User: A helical glutamate on this Bradyrhizobium winged helix DNA-binding domain-containing protein faces an arginine from each chain of an antibody Fv. Here is the pair.

Target: MTDNTAPFAHLGLERAIALRWTLRDIKAKRLKLSPVSAGDLNILTELGLIEMRDDVPVLTNAGHAVLD

Starting Fv: VH: EVQLVQSGGGLVKPGGSLRLSCAASGITSSNPAMSWVRQAPGKGLEWVSVIYSSGNTYYADSVKGRFTISRDNSKNTLYLQMNSLRAEDTAVYYCARRGDPYNPFQGFAYWGQGTLVTVSS VL: DIQMTQSPSSLSASVGDRVTITCRASQSIESFLNWYQQKPGKAPKLLIYAASTLQSGVPSRFSGSGSETEFTLTISSLHPDDFATYYCQQSLSPSSRTFGQGTKVEIK

The two are predicted to dock like this:
Amino acid sequence: MTDNTAPFAHLGLERAIALRWTLRDIKAKRLKLSPVSAGDLNILTELGLIEMRDDVPVLTNAGHAVLD
Amino acid sequence: EVQLVQSGGGLVKPGGSLRLSCAASGITSSNPAMSWVRQAPGKGLEWVSVIYSSGNTYYADSVKGRFTISRDNSKNTLYLQMNSLRAEDTAVYYCARRGDPYNPFQGFAYWGQGTLVTVSS
Amino acid sequence: DIQMTQSPSSLSASVGDRVTITCRASQSIESFLNWYQQKPGKAPKLLIYAASTLQSGVPSRFSGSGSETEFTLTISSLHPDDFATYYCQQSLSPSSRTFGQGTKVEIK
């Protein structure tokens, strides 16, 4: 990892923007209106940005840092 | 250039315990998810467990409650603590991870050499 | 858990043959499907990830296709080095990374 590389470096711009919005929806607990796809959950889990608590995604410290 | 070097296998009686280790060599600043995968003699691959960079862990139903995955980041080492071992746990155990820590789509590009665990009276 | 079923369980083929192996998922896995090759006594080797992306260093005679529930691995012209067992694996579920049962490719 380079010092200036965003965690979404292997993703296209559109996907990176969508995933940042998904993180915001998870943080705001808006998932009834904006359900998260299984693929997005997988990507965000693999990147260490979310974890599941009682089948509900929550942001990790790294996930919060992406939104700062 | 990451190598995964395994240790800790052997022969153990049913009900016994064993701890497997998987040491990563080659320097990395990331901490991607790491998994254990096993293969019984003459059988296919069976995913066993994963630990994510968050510390979150998951297990296959066949080992849940008996096996514990952990890692020590200061030693770049992955562990599998296996308790209450049964004959059906006899297998070669592999540690595995994706090659590119920034590519969440990649499968297991790095594998350890495998370590045999034999559970027999 | 997402179940992965490969077909055939085994096949016999000659050098130069086109070989196709199918993998079916019990539910949609989008394109989160990996293919591995394994030879006796060795760790598996990643061939293809994301259903169709060729891993670095893998010969171009290997290709993957499919999405959702049906996937194929194709070897366009079989080489002697390709006699091995092949596994698919779903990587959609973060809590379970299940493998297919394997397909053994043997010399005819």
């Amino acid at each position: 990892m380079t010092d200036n590389t965003a965690p979404f470096a292997h993703l296209g711009l559109e996907r990176a923007i969508a995933l940042r919005w998904t993180l915001r929806d998870i943080k705001a607990k808006r998932l009834k209106l904006s359900p998260v796809s299984a693929g997005d959950l997988n990507i965000l889990t693999e990147l260490g940005l979310i974890e599941m608590r009682d089948d509900v995604p929550v942001l990790t410290n790294a996930g919060h840092a992406v939104l700062d | 250039e990451v190598q995964l070097v395994q240790s800790g296998g052997g022969l153990v009686k049913p009900g016994g315990s064993l701890r497997l280790s998987c040491a990563a060599s080659g320097i990395t600043s990331s901490n991607p998810a790491m998994s254990w995968v096993r293969q019984a003699p003459g059988k296919g691959l069976e995913w066993v467990s994963v630990i994510y960079s968050s510390g979150n862990t998951y297990y296959a139903d066949s080992v849940k409650g008996r096996f514990t995955i952990s890692r020590d980041n200061s030693k770049n080492t992955l562990y599998l603590q296996m308790n209450s071992l049964r004959a059906e746990d006899t297998a070669v155990y592999y540690c595995a991870r994706r090659g590119d820590p920034y590519n969440p789509f990649q499968g297991f590009a790095y594998w350890g050499q495998g370590t045999l665990v034999t559970v027999s009276s | 858990d997402i179940q992965m079923t490969q077909s055939p369980s085994s096949l016999s083929a000659s050098v130069g043959d086109r070989v196709t192996i199918t993998c079916r998922a019990s539910q949609s896995i989008e394109s989160f499907l990996n293919w591995y090759q394994q030879k006796p006594g060795k760790a598996p080797k990643l061939l293809i990830y994301a259903a169709s992306t060729l891993q670095s260093g893998v010969p171009s005679r290997f290709s993957g296709s499919g999405s959702e529930t049906e996937f194929t691995l194709t070897i366009s012209s079989l080489h002697p080095d390709d006699f091995a067992t092949y596994y698919c694996q779903q990587s959609l579920s973060p809590s379970s990374r299940t493998f297919g049962q394997g397909t053994k490719v043997e010399i005819k």

How do they meet?

Model: That glutamate, E46, forms salt bridges with heavy-chain R98 and light-chain R97. Numbering runs sequentially along each chain, and the reference is the best design so far. All structures and binding effects here are computed and await experimental testing.

User: What does a trial of light-chain F32→I with S91→E do?

Model: It underperforms badly in silico, with no reliable pose. Originally F32 rests on target G39 and I43, and the S91 backbone hydrogen-bonds to target N42. Either replacement could be responsible.

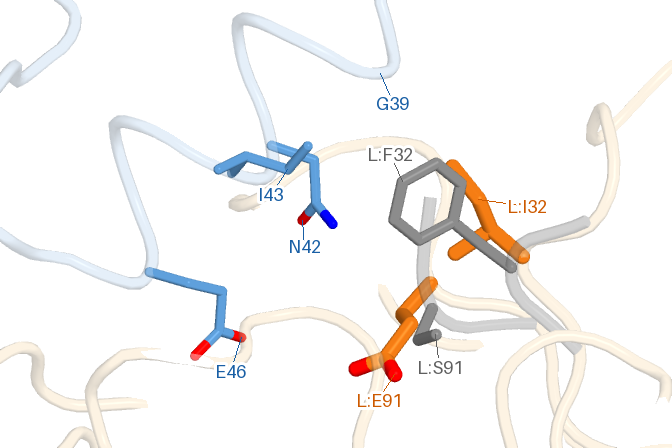
Light-chain F32→I and S91→E overlaid on the reference pose near G39, N42, I43 and E46, with old side chains gray, new ones orange and target residues blue. Throughout, dashed lines are the polar contacts of just the one model drawn; the text follows the consensus of the predictions, so the two can differ.

User: And heavy-chain D100→Y with light-chain F32→S and R97→Y?

Model: This also underperforms heavily, leaving the pose uncertain. It removes the F32 ring, the aspartate that hydrogen-bonds to target H10, and an arginine that holds target N42 and E46.

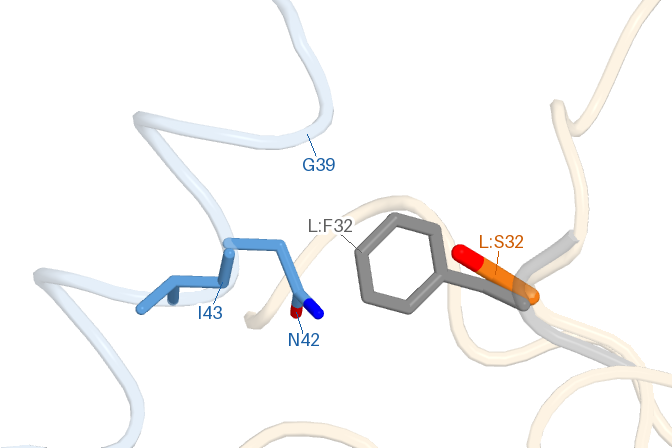
Light-chain F32→S overlaid on the reference pose near target G39, N42 and I43.

User: Light-chain L92→I alone?

Model: It ties with the reference and is not kept. Leucine contacts target A38, while its isomer also reaches G39, to no evident benefit.

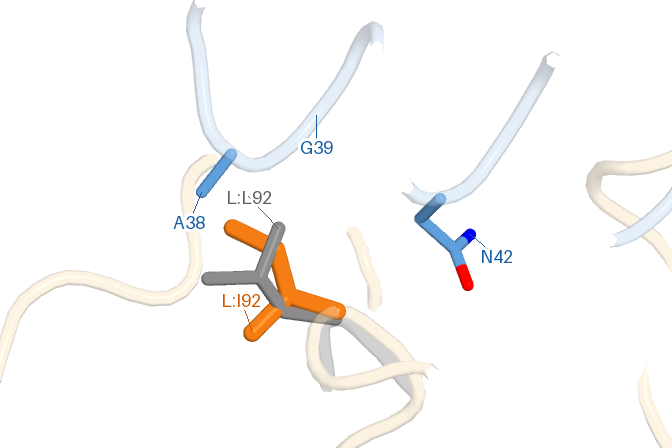
Light-chain L92→I beside target A38, G39 and N42.

User: What about heavy-chain F105→L?

Model: It outperforms in silico and becomes the reference. Both side chains nestle against target L11 and I43, but heavy-chain N56 now hydrogen-bonds to the target M52 backbone, and light-chain P94 meets target N42. Smaller leucine may let the Fv settle better on this hydrophobic patch.

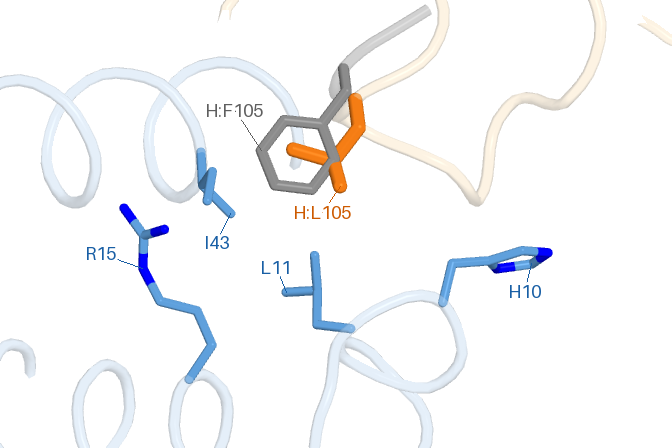
Heavy-chain F105→L among target H10, L11, R15 and I43.

User: Heavy-chain Y52→D and Y58→A with light-chain R97→Y?

Model: The trio underperforms severely and yields no dependable pose. Y52 lies against target T45 and E46, while Y58 only grazes target M52. Adding an acid near E46 while removing an arginine partner plausibly disrupts charge pairing.

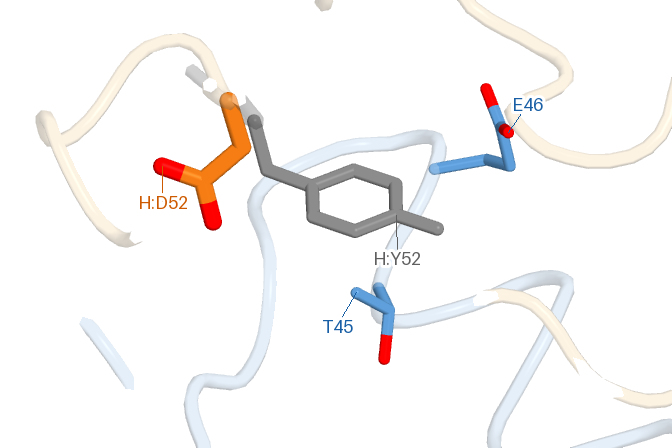
Heavy-chain Y52→D overlaid on the reference pose near target T45 and E46.

User: How does light-chain F32→L fare?

Model: Even alone, it underperforms by a wide margin. Phenylalanine covers target G39, N42 and I43, whereas leucine just brushes the first two, and the heavy-chain N56 bond disappears. Glycine leaves the helix surface exposed, which probably suits a broad, flat ring.

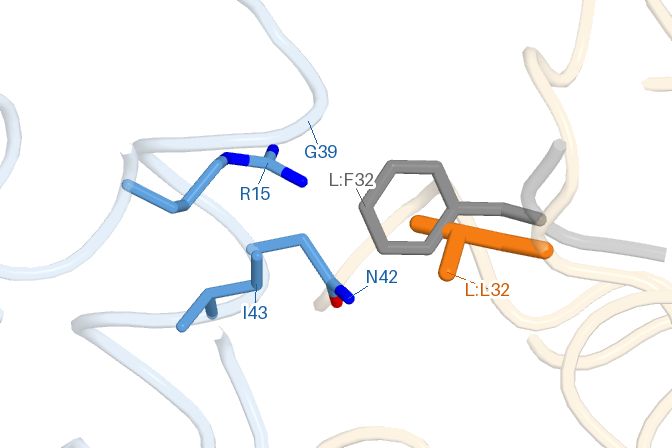
Light-chain F32→L near target R15, G39, N42 and I43.

User: And combined with light-chain L92→E and heavy-chain S53→R?

Model: Again it underperforms greatly, now without a trustworthy pose. A charge replaces the leucine on target A38, and another replaces a serine skimming target L47 and G48. Since F32→L is costly by itself, their share is unclear.

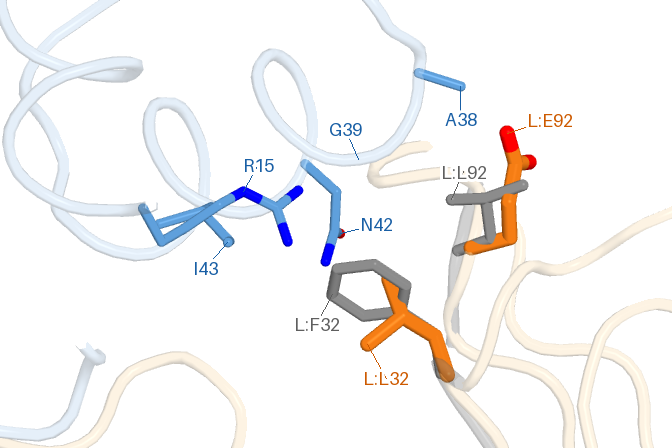
Light-chain F32→L and L92→E overlaid on the reference pose near target R15, A38, G39, N42 and I43.

User: Heavy-chain N103→M?

Model: It underperforms in silico. Either residue leans on target H10, but heavy-chain R98 loses its hydrogen bond to the target E46 backbone, suggesting that the longer side chain shifts the loop.

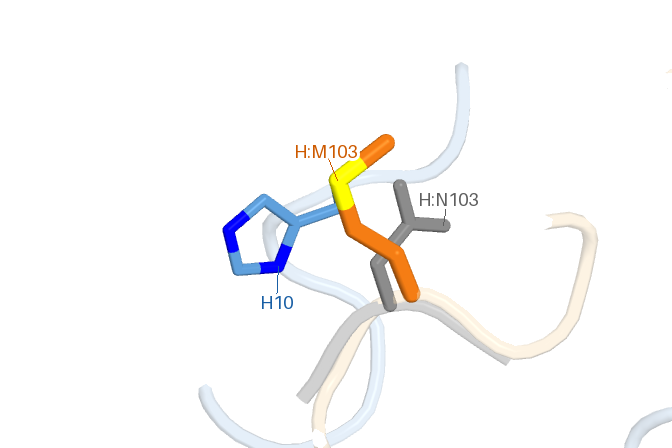
Heavy-chain N103→M beside target H10.

User: Heavy-chain Y52→H and Y102→G with light-chain L92→I?

Model: Together they outperform the reference, and all three carry forward. H52 keeps target T45 but releases E46, against which heavy-chain R98 now packs. G102 retains the backbone bond to target H10, which needs no tyrosine ring, and I92 adds target G39. No single replacement can take the credit.

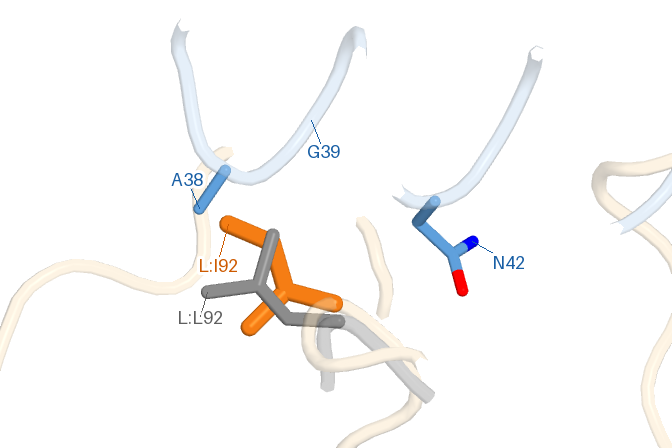
Light-chain L92→I with target A38, G39 and N42.

User: What follows from heavy-chain R98→S and G102→E?

Model: The pair underperforms drastically, and no pose is convincing. Serine cannot reproduce arginine's salt bridge and reach to target E46, a likely cause, though the glutamate introduced near target H10 may contribute.

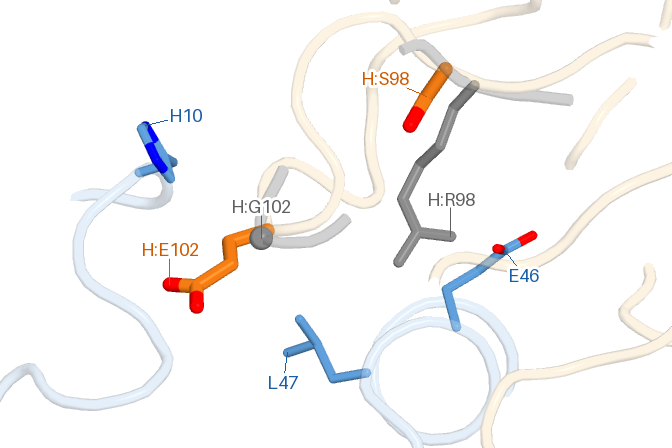
Heavy-chain R98→S and G102→E near target H10, E46 and L47.

User: Heavy-chain S53→A and G102→D?

Model: The result is level, so the reference stands. Position 53 hardly reaches target G48 either way, and D102 preserves the backbone bond to target H10. An acid is therefore tolerable there.

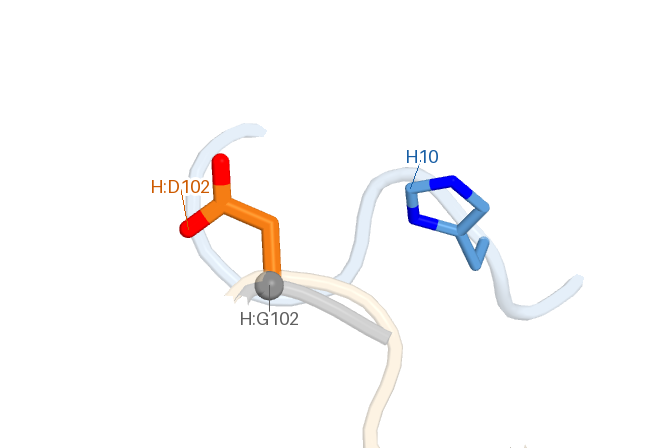
Heavy-chain G102→D beside target H10.

User: Heavy-chain G102→S with light-chain R97→Q?

Model: This variant underperforms. S102 still hydrogen-bonds to target H10, but neutral glutamine gives up arginine's bond to target N42 and its salt bridge with E46. That loss seems the likelier explanation.

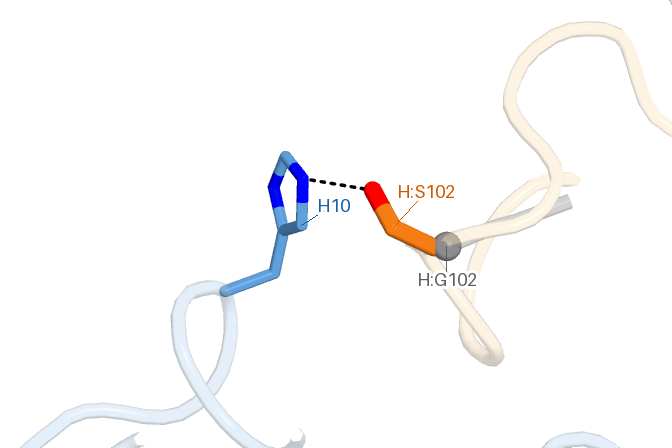
Heavy-chain G102→S beside target H10.

User: Light-chain S91→H and P94→F?

Model: These outperform in silico, and both join the reference. H91 maintains the backbone bond to target N42, although light-chain R97 loses its own bond there. Where proline touches target N42 and T45, phenylalanine spans L41, T45 and M52. That hydrophobic coverage may explain the gain, but the two changes are not separated.

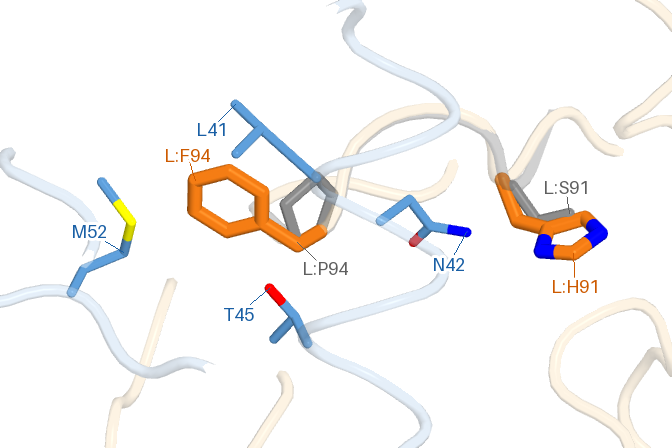
Light-chain S91→H and P94→F near target L41, N42, T45 and M52.

User: Heavy-chain P101→H with light-chain F32→L and F94→L?

Model: The combination underperforms sharply. L32 loses target I43, L94 loses target L41, and position 101 trades a faint contact with target L47 for one with H10. Heavy-chain D100 also drops its H10 bond. F32→L is again a suspect.

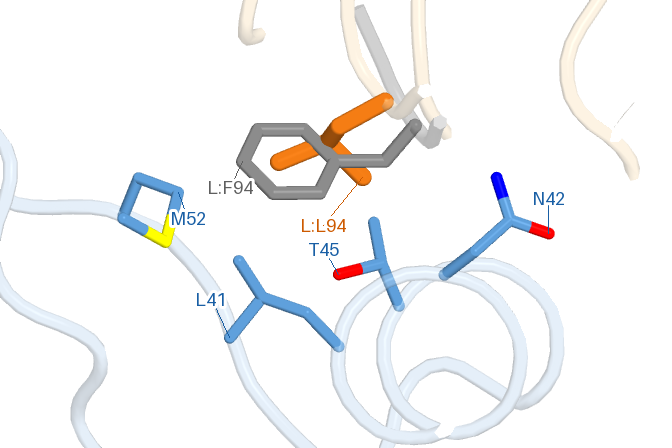
Light-chain F94→L near target L41, N42, T45 and M52.

User: What if heavy-chain H52→Y restores the tyrosine?

Model: It performs about equally, and histidine stays. Tyrosine touches target E46 as well as T45, yet either ring appears sufficient.

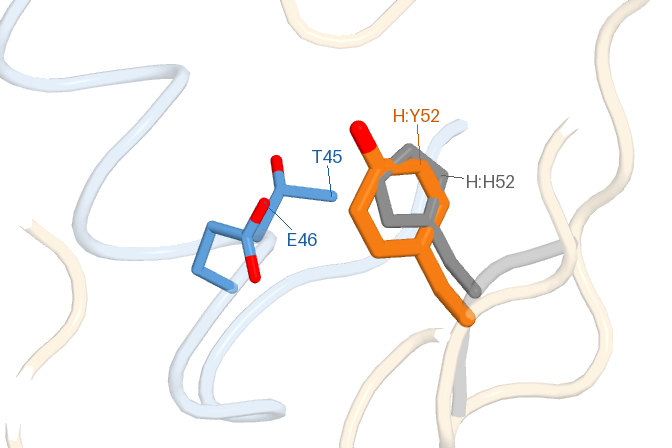
Heavy-chain H52→Y beside target T45 and E46.

User: Heavy-chain P104→I with light-chain F94→P?

Model: They underperform by a large margin. Isoleucine keeps proline's contacts with target I43, E46 and L47, but P94 abandons target L41 and M52, and the heavy-chain N56 bond breaks. Lost ring coverage, lost loop rigidity at 104, or both could matter.

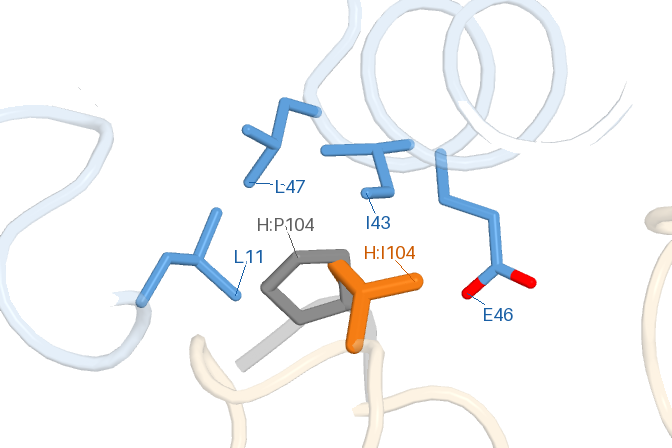
Heavy-chain P104→I among target L11, I43, E46 and L47.

User: Heavy-chain D100→N with light-chain F94→L and R97→H?

Model: In silico, this set underperforms. N100 still bonds to target H10, and L94 still covers target L41, T45 and M52. H97 makes no lasting contact, which points toward the missing salt bridge with target E46.

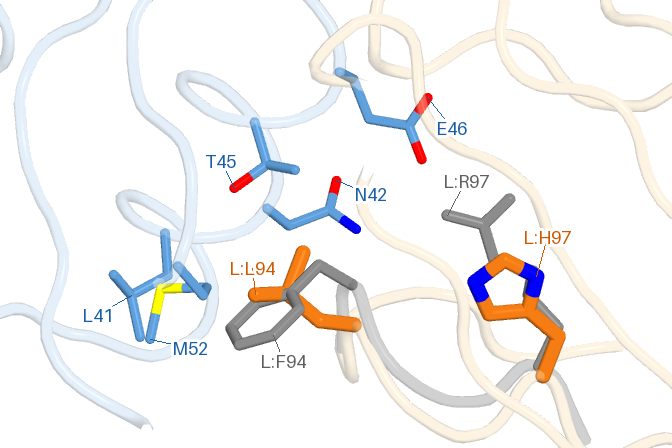
Light-chain F94→L and R97→H near target L41, N42, T45, E46 and M52.

User: Heavy-chain R98→I and L105→M?

Model: Here the design underperforms steeply. Isoleucine scarcely reaches target E46, forfeiting the salt bridge and backbone bond, while methionine leaves target L11 and only skims R15 and I43. A new bond from heavy-chain S53 to the E46 backbone apparently cannot compensate.

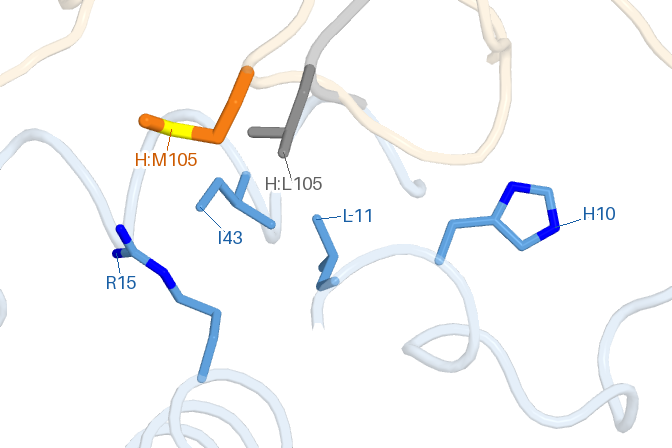
Heavy-chain L105→M among target H10, L11, R15 and I43.

User: Which design is best overall?

Model: The one carrying heavy-chain Y52→H, Y102→G and F105→L with light-chain S91→H, L92→I and P94→F. It far outperforms the start in silico, and its interface is confidently predicted.

Final Fv: VH: EVQLVQSGGGLVKPGGSLRLSCAASGITSSNPAMSWVRQAPGKGLEWVSVIHSSGNTYYADSVKGRFTISRDNSKNTLYLQMNSLRAEDTAVYYCARRGDPGNPLQGFAYWGQGTLVTVSS VL: DIQMTQSPSSLSASVGDRVTITCRASQSIESFLNWYQQKPGKAPKLLIYAASTLQSGVPSRFSGSGSETEFTLTISSLHPDDFATYYCQQHISFSSRTFGQGTKVEIK

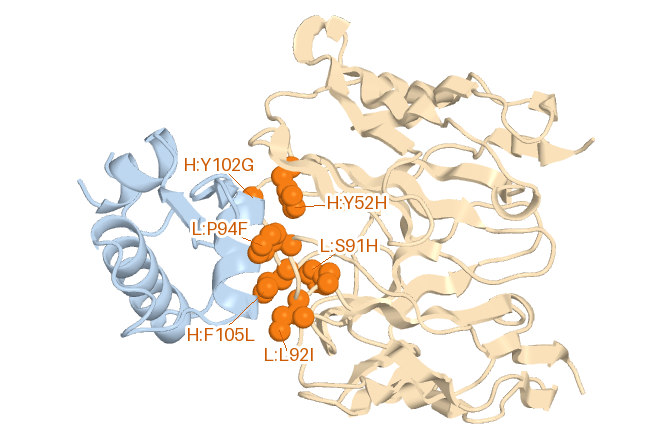
The final complex, with the target pale blue, the binder pale orange and side chains that differ from the start as orange spheres.

User: So what does this target want from a binder?

Model: The predictions favor arginines at heavy-chain 98 and light-chain 97 around target E46. Every variant lacking either underperforms, though always alongside other replacements.

They also favor nonpolar cover along that helix: light-chain F32 over target G39 and I43, heavy-chain L105 on target L11 and I43, and, less certainly, heavy-chain P104 on target L47 and light-chain F94 across target L41, T45 and M52. Target H10 takes hydrogen bonds from heavy-chain D100 and the backbone at 102, and target N42 takes one from the light-chain 91 backbone.

There is some freedom at heavy-chain 52, 53 and 102 and light-chain 92. The changes to avoid are shrinking the light-chain F32 ring, placing methionine at heavy-chain 103, and removing either positive charge beside target E46.